A phenylalanine, set in a loop between a cysteine and a proline, was the most distinctive residue of the site studied on this thioredoxin-like fold domain-containing protein from Bacillota. A helix and a second loop lay nearby. The binder was a 122-residue nanobody, numbered sequentially along its chain rather than by an antibody scheme.

Target sequence: MNIKILGSQCAVSNYYQETVEKIAQSLNLTYTIEKIEDDEQLRRYAVYIGCLIGYCPGCNYVPRDSSADKYTPALVINGELKLHSCFPSDEIFIKLLSEYL

Starting nanobody: QVQLQESGGGLVQPGGSLTLSCAASGYTDSILFYGWFRQAPGKENEGVAAIINADGSATYADSVKGRFTISRDNAKDTVYLRMNSLKPEDTAIYYCASILKALTYEPSPSYWGQGTQVTVSS

Co-folded model of the target and the binder:
Amino acid sequence: MNIKILGSQCAVSNYYQETVEKIAQSLNLTYTIEKIEDDEQLRRYAVYIGCLIGYCPGCNYVPRDSSADKYTPALVINGELKLHSCFPSDEIFIKLLSEYL
Amino acid sequence: QVQLQESGGGLVQPGGSLTLSCAASGYTDSILFYGWFRQAPGKENEGVAAIINADGSATYADSVKGRFTISRDNAKDTVYLRMNSLKPEDTAIYYCASILKALTYEPSPSYWGQGTQVTVSS
């Protein structure tokens, strides 16, 4: 399975990728994973750079498109957007990734 | 439901030090990270430091790197902001905030403390 993490250069976004990878490994999934930070590539999924709290320290936040309703962090599996605008619990990640066993 | 209570603010001379504390209570097991934020008079709220609850990774605003340290108690429910080499521009109300991991596919909830005043003046 192909996993793409849509995110930015911040600790929360890095932790999101680490969490997904740990859970995929614990489920013995065969996967590839990459983090997508390029704004043009994010917009191909209709996703924009965002921040869960709005004012992260050390984040070079790009202004949002006011028409957008989907923001990072986001999860793409096999080209399909599965999650956006949230960091769910491990239980939600396990349930979602288990569909690919 | 998370409640956050800041303490440790006060008046200090330039070059001085303070340590802020943030005690968390309620459903703290789902906290993704803690952040310290500040708002000076007439300015927008800015992020100062954040720490990931699970692994202790920390980030800092450029304006405070090398002077401020965020840390977390091993008991998980208290975070600290140690502020050294304080400057007049550090004068602000300091807020503790937390973001919880989402329990559904809805946006992650956030909680904020009431704030504690830090004044750096000679």
């Amino acid at each position: 399975m192909n996993i793409k993490i849509l995110g930015s250069q911040c600790a929360v976004s890095n932790y999101y990728q680490e969490t997904v990878e740990k859970i995929a490994q614990s489920l013995n999934l065969t996967y590839t994973i990459e983090k997508i930070e390029d704004d043009e590539q994010l917009r191909r999924y209709a996703v924009y750079i965002g921040c869960l709290i709005g004012y992260c320290p050390g984040c070079n936040y790009v202004p949002r498109d006011s028409s957008a309703d989907k923001y990072t962090p986001a999860l793409v599996i096999n080209g399909e957007l599965k999650l956006h605008s949230c960091f769910p619990s491990d239980e939600i990640f396990i349930k979602l990734l288990s569909e690919y066993l | 439901q998370v409640q956050l209570q800041e303490s440790g603010g006060g008046l200090v001379q330039p070059g001085g030090s303070l340590t802020l504390s943030c005690a968390a209570s309620g459903y703290t097991d789902s906290i993704l990270f803690y952040g310290w934020f500040r708002q000076a008079p007439g300015k927008e709220n800015e992020g100062v430091a954040a720490i990931i609850n699970a692994d202790g990774s920390a980030t800092y605003a450029d304006s405070v790197k090398g002077r401020f340290t965020i840390s977390r108690d091993n008991a998980k429910d208290t975070v600290y902001l140690r502020m050294n080499s304080l400057k007049p521009e550090d004068t602000a109300i300091y807020y503790c905030a937390s973001i919880l991991k989402a329990l559904t596919y809805e946006p992650s909830p956030s909680y904020w403390g009431q704030g504690t005043q830090v004044t750096v003046s000679s």

All structures and changes in binding described here were computed, and none was measured. Each design was made from, and compared with, the best one so far, called the reference. Swaps always refer to the nanobody.

## Design 1

L32W/P107D/S108E was predicted to impair binding. In the starting nanobody, L32 of CDR1 rested against target Y15 and F87, while P107 and S108 of CDR3 only grazed the target. The variant could not be placed reliably, so the effect of the bulky indole could not be separated from that of the new negative charges.

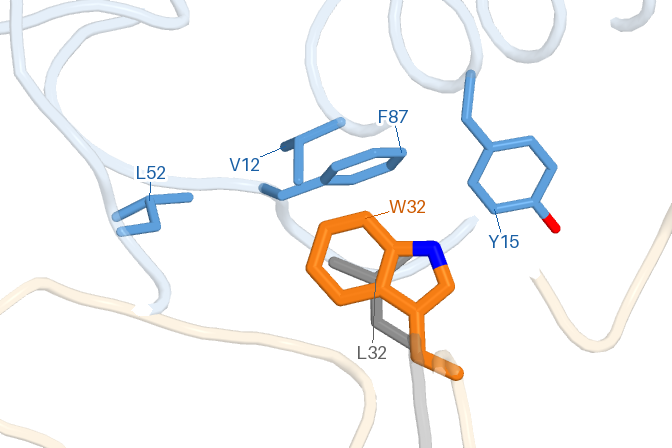
L32W beside target V12, Y15, L52 and F87, with the old side chain gray, the new one orange and target residues blue, as in all close-ups. Throughout, dashed lines are the polar contacts of just the one model drawn; the text counts only contacts that most of the models share.

## Design 2

D55R/Y105F left predicted affinity about the same. In CDR2, D55 had sat near the like-charged target E18, whereas arginine formed a salt bridge with it and lay against target Y15. F105 in CDR3 kept the tyrosine's contacts with target L83 and I92, but binder I52 lost target V12. The better charge pairing brought no net gain, and the starting nanobody remained the reference.

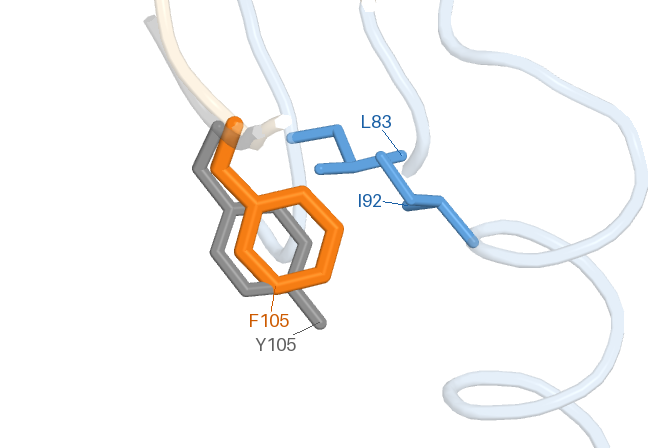
Y105F with target L83 and I92.

## Design 3

With A97M/K101T, predicted binding was essentially unchanged. Methionine in CDR3 reached target I53, which alanine had only brushed, but framework W112 lost that same residue. T101 met target P88 and S89, giving up the lysine's contact with F87 and its salt bridge to D90. That salt bridge therefore appeared dispensable.

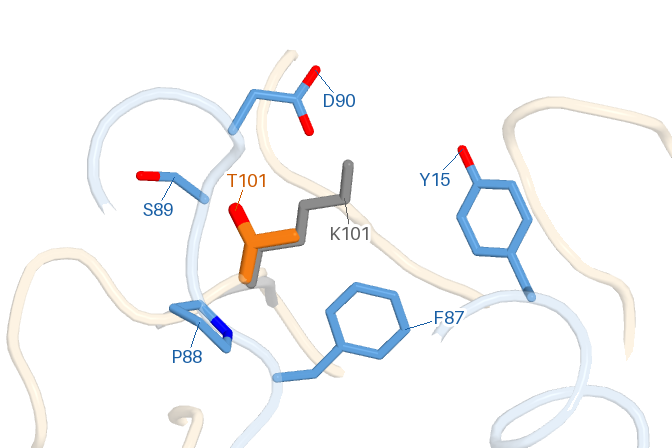
K101T with target Y15, F87, P88, S89 and D90.

## Design 4

L32M/A102M/S108Y was expected to reduce affinity. No dependable model of the complex emerged. In the reference, the backbone of A102 in CDR3 was hydrogen bonded to those of target F87 and S89. Larger side chains at 102 and 108 may have crowded this close approach, although the swap at 32 could also have contributed.

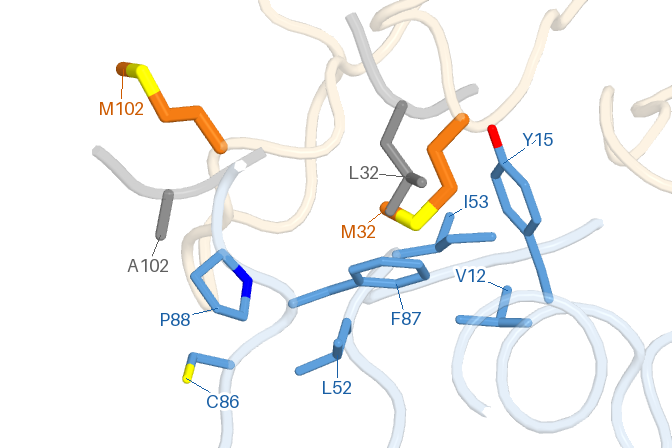
L32M and A102M with target V12, Y15, L52, I53, C86, F87 and P88.

## Design 5

L103I/E106D had no appreciable effect on predicted affinity. Both CDR3 swaps were conservative, and the residues remained peripheral: I103 skimmed target C86, P88 and I92, and D106 skimmed L52. Binder T59 gained a hydrogen bond to the backbone of target P57, while W112 lost its contact with target I53.

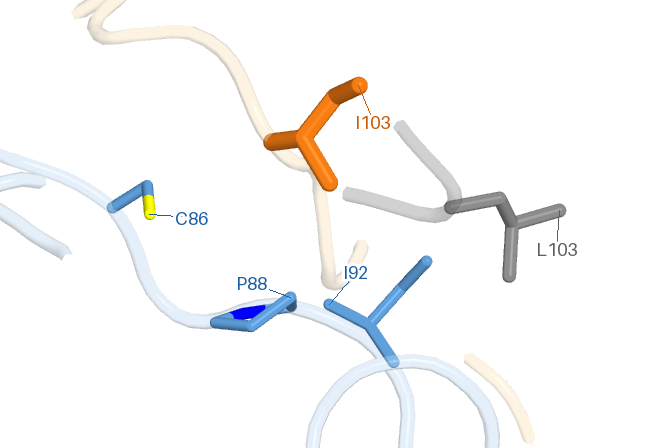
L103I with target C86, P88 and I92, the old binder laid onto the new pose.

## Design 6

Predicted binding held steady with T59I/I99V. Isoleucine in CDR2 settled against target A11 and P57, which threonine had scarcely reached. The shorter V99 in CDR3 kept target I53 but lost L52. Elsewhere, binder Y60 gained a backbone hydrogen bond with target G58, and A102 lost its bond with target S89. Gains and losses apparently cancelled.

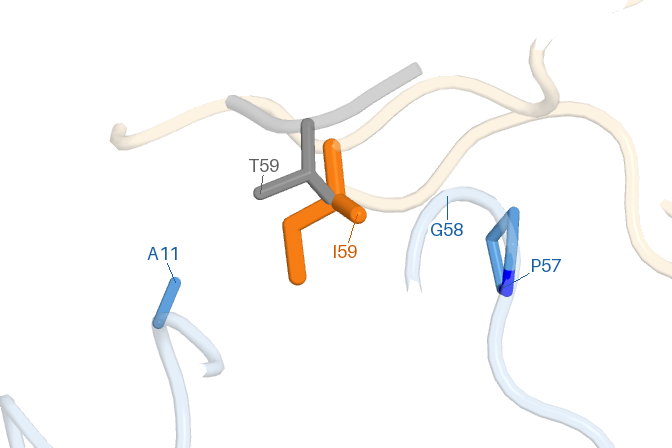
T59I with target A11, P57 and G58.

## Design 7

Predicted affinity fell with I52H/I99N. Binder I52 in CDR2 had covered A11, V12 and Y15 on the target helix, and I99 had lain against target L52 and I53. Polar side chains probably suited these largely nonpolar surfaces poorly, but the variant's placement was too uncertain to show which swap mattered.

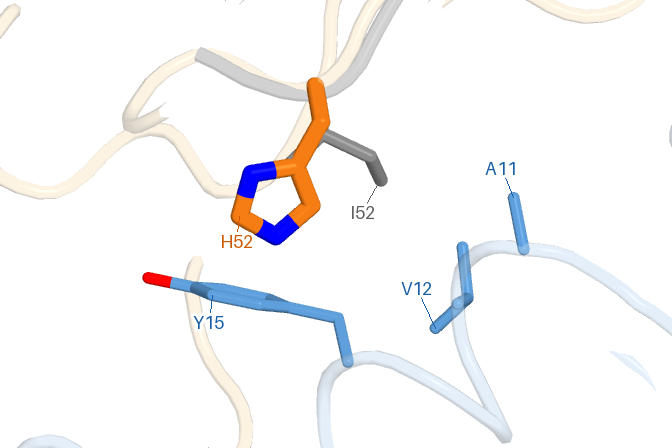
I52H with target A11, V12 and Y15, the variant laid onto the earlier design's pose.

## Design 8

L32I/I52F/K101Y was predicted to bind about as well as the reference. I32 kept target F87 but lost Y15, and F52 covered the same helical patch as isoleucine. Y101 lay against target F87, P88 and S89 without the salt bridge to D90. Binder D55 was no longer close to target E18. The aromatic rings were accommodated, but the set was not carried forward.

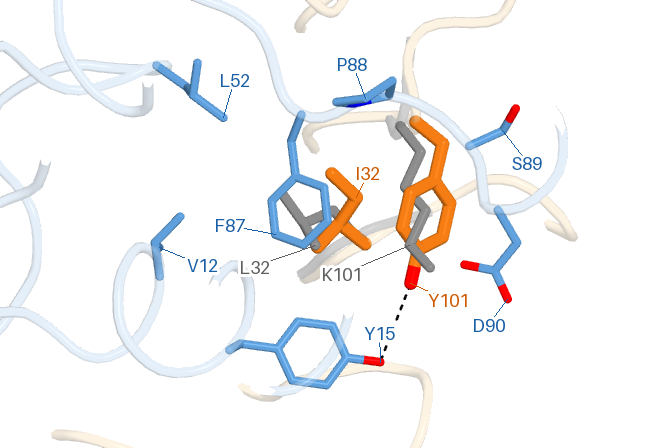
K101Y and L32I with target V12, Y15, L52, F87, P88, S89 and D90.

## Design 9

F33L/A102S/P107A was predicted to improve binding greatly, and it became the reference. L33 in CDR1 kept target I53 but gave up V12. S102 retained the backbone hydrogen bond with target F87, though not that with S89. A107 formed a backbone hydrogen bond with target G54, whereas proline had only grazed S85. Binder T59 also bonded to the backbone of target P57, and W112 left I53.

Proline lacks an amide hydrogen and restricts the backbone, so its removal may have let CDR3 pair with the target loop. No variant isolated that swap, however.

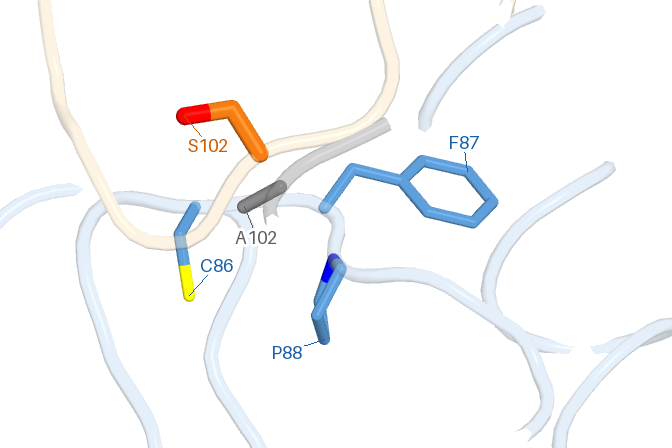
A102S with target C86, F87 and P88.

## Design 10

K101Y/A107R was expected to enhance affinity, and this design replaced the reference. The lysine had contacted target P88 and S89 and paired with D90. Tyrosine traded the salt bridge for wider packing that also took in Y15 and F87. R107 kept the backbone bond with target G54, added another with L52 and hydrogen bonded to Y71. Binder D55 came to rest on target Y15.

Since K101Y had been part of a neutral set in design 8, the gain may have depended on the arginine or on the swaps inherited from design 9.

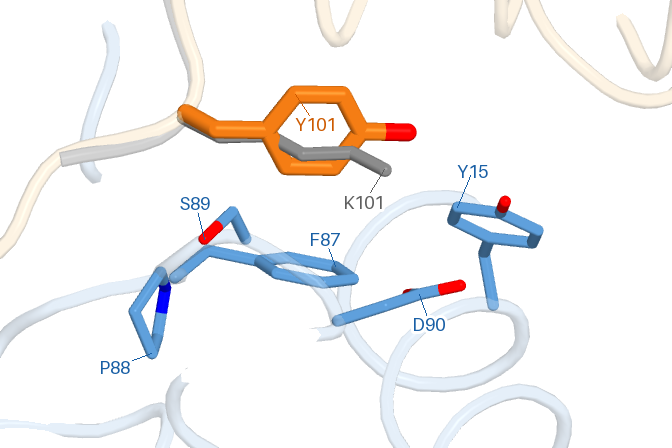
K101Y with target Y15, F87, P88, S89 and D90.

## Design 11

Predicted binding was weaker with L103Y/S108N. Y103 met target P88 and I92, just as leucine did in the current reference. There, S108 formed a backbone hydrogen bond with target L52, but N108 only brushed L52 and I53. The lost bond was the likelier cause, suggesting that the pairing of the loops was sensitive to the side chain at 108.

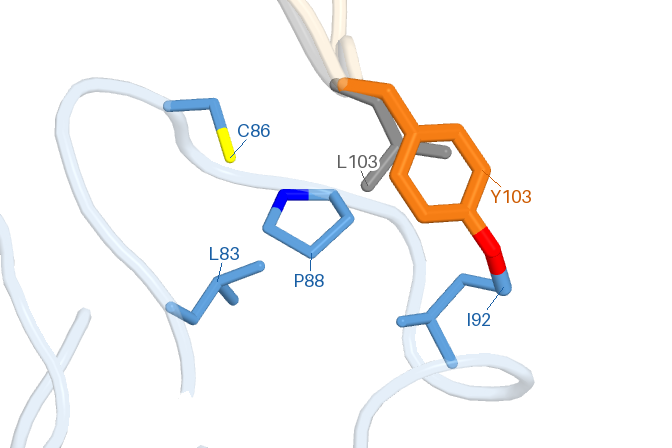
L103Y with target L83, C86, P88 and I92.

## Design 12

Predicted affinity dropped sharply with L32E/T59G. The variant yielded no trustworthy pose. Glutamate put a charge where leucine had met the rings of target Y15 and F87, and glycine removed the hydroxyl available to bond with the backbone of target P57. Either change could have been costly.

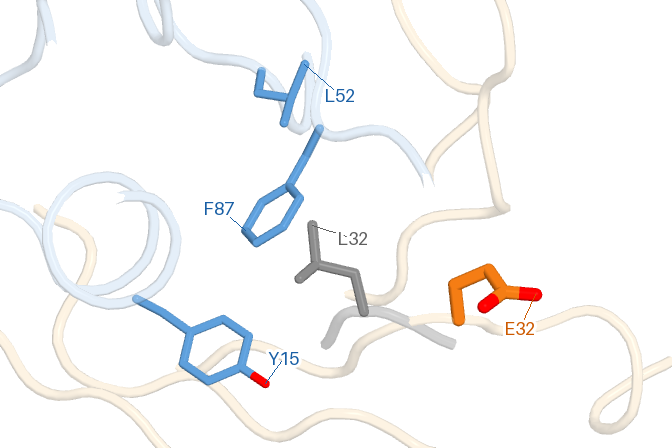
L32E with target Y15, L52 and F87.

## Design 13

L32W/T104N/E106Q made little difference to predicted binding. Tryptophan kept target Y15 and F87 and extended to V12 and L52. In CDR3, N104 stayed peripheral, while Q106 lay against target L52 and hydrogen bonded to the backbones of S85 and F87. Against this, binder Y105 lost the bond to the backbone of target C51 that it made in the reference, I52 lost target V12 and D55 lost target Y15. Tryptophan could thus fit at 32, but the added contacts brought no net benefit.

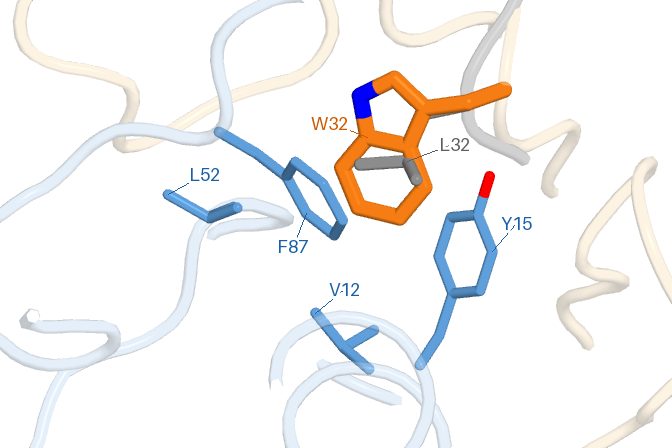
L32W with target V12, Y15, L52 and F87.

## Design 14

Y34M/D55N/S110I was predicted to impair binding. Position 34 in CDR1 made no stable target contact before or after. N55 removed the like charge near target E18 but largely withdrew from Y15, and I110 in CDR3 reached target I53. The nanobody shifted, losing the bond from T59 to target P57 and the packing of L103 on target P88 and I92. These losses may have outweighed the new contacts.

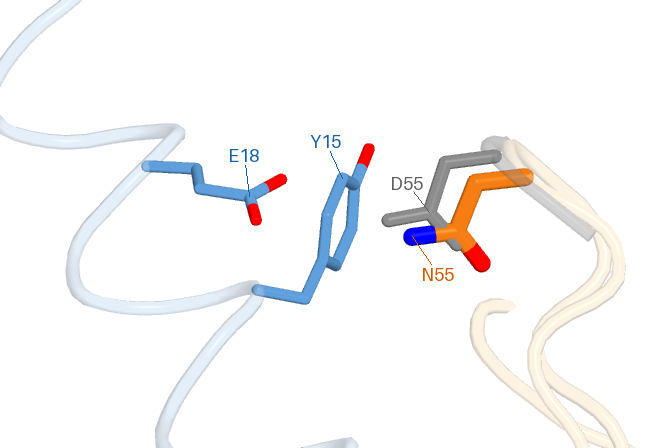
D55N with target Y15 and E18.

## Design 15

L33G/Y101G was expected to reduce affinity severely. The swaps removed the side chain lying on target I53 and the ring spanning target Y15, F87, P88 and S89. No reliable complex was obtained. Lost packing and greater flexibility in CDR1 and CDR3 were both plausible causes.

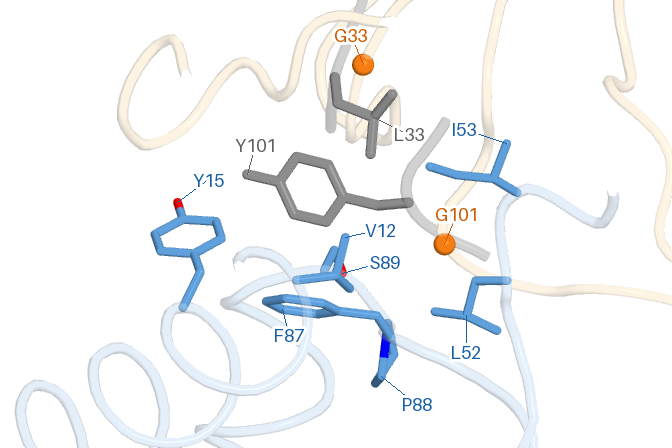
Y101G and L33G with target V12, Y15, L52, I53, F87, P88 and S89.

## Design 16

Predicted binding was far weaker with L33T/S102G. The smaller, more polar T33 made only glancing contact with target V12 and I53, while G102 kept the backbone bond with F87. The nanobody moved, T59 lost its bond to target P57, and L103 left target P88 and I92. As in design 15, the result suggested a need for nonpolar bulk at 33, although glycine may also have loosened CDR3.

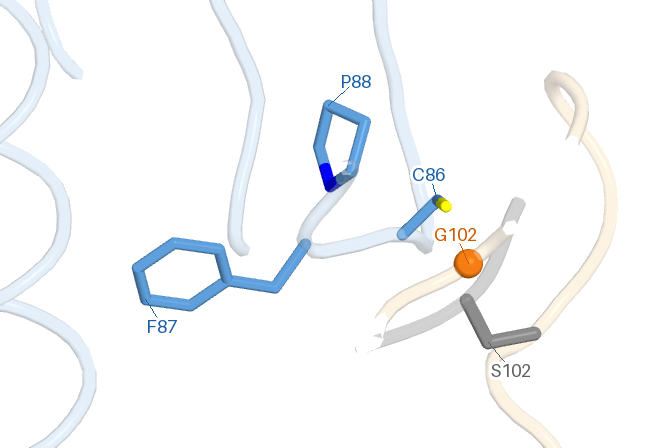
S102G with target C86, F87 and P88.

## Design 17

L32F/Y105F/S108D caused a large fall in predicted affinity. F32 reached the same target residues as W32 in design 13. In the reference, Y105 lay among target C51, L52, Y71 and S85 and hydrogen bonded to the C51 backbone. F105, lacking the hydroxyl, sat instead on L83 and I92. D108 exchanged the backbone bond with target L52 for contacts with C86 and F87, and L103 lost its packing.

Y105F had been tolerated in design 2, when the tyrosine itself sat on L83 and I92. The hydroxyl may therefore have mattered only in the later CDR3 arrangement.

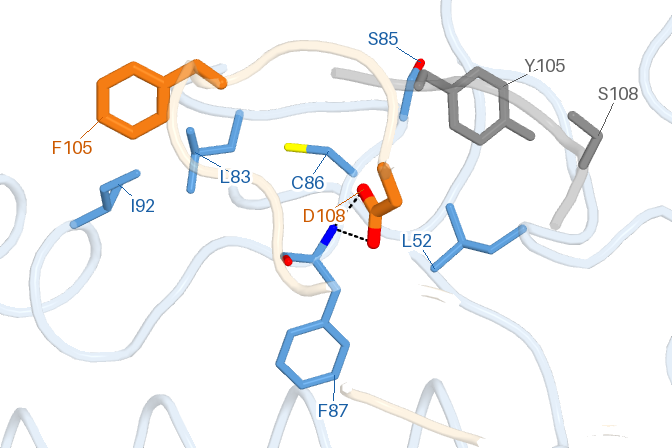
Y105F and S108D with target L52, L83, S85, C86, F87 and I92, the old binder laid onto the new pose.

## Design 18

T59R/Y105H was predicted to impair binding markedly. R59 contacted target A11 but lost the hydrogen bond to P57. Like phenylalanine, H105 left the site beside target C51 for L83 and I92. The nanobody shifted, separating L33 from target I53, and A54 and D55 from target Y15. This again pointed to tyrosine at 105, though the arginine could have shared responsibility.

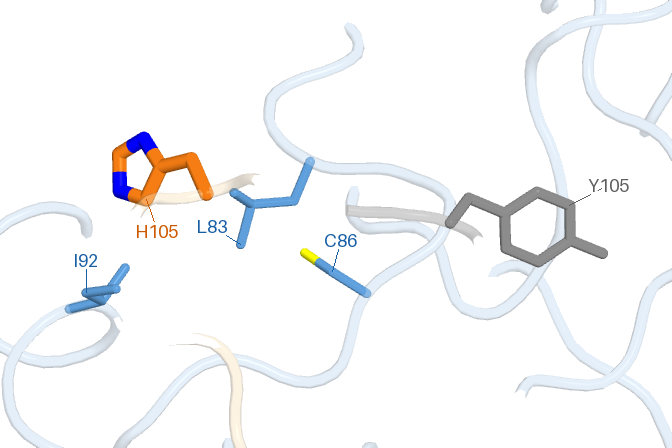
Y105H with target L83, C86 and I92, the old binder laid onto the new pose.

## What the predictions favored

Design 10 was the best overall, differing from the start by F33L/K101Y/A102S/P107R. Its interface was modelled with confidence, and its predicted binding was far stronger than that of the starting nanobody.

Final nanobody: QVQLQESGGGLVQPGGSLTLSCAASGYTDSILLYGWFRQAPGKENEGVAAIINADGSATYADSVKGRFTISRDNAKDTVYLRMNSLKPEDTAIYYCASILYSLTYERSPSYWGQGTQVTVSS

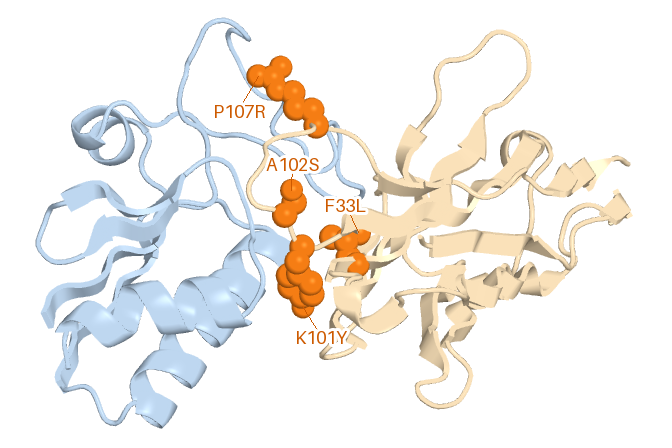
The final complex, with the target pale blue, the binder pale orange and side chains that differ from the start as orange spheres.

The predictions favored nonpolar and aromatic cover over two target surfaces. Binder L32, I52 and Y101 surrounded target Y15, with L32 and Y101 also meeting F87, and L103 lay on neighbouring P88 and I92. Binder L33, F37, I99 and P109 gathered around target I53.

They also favored hydrogen bonds to the target's loop backbones: from S102 to F87, Y105 to C51, R107 to L52 and G54, S108 to L52, and T59 to P57. This arrangement went with small residues at 102 and 108, tyrosine at 105, threonine at 59 and a residue other than proline at 107, best of all arginine among those tried.

Salt bridges to target E18 or D90 showed no clear benefit. Because swaps were tested together, individual penalties remained inferences, but the predictions argued against a charge at 32, polar residues at 52 and 99, small residues at 33, glycine at interface positions, and replacing S108 or, once it lay beside target C51, Y105.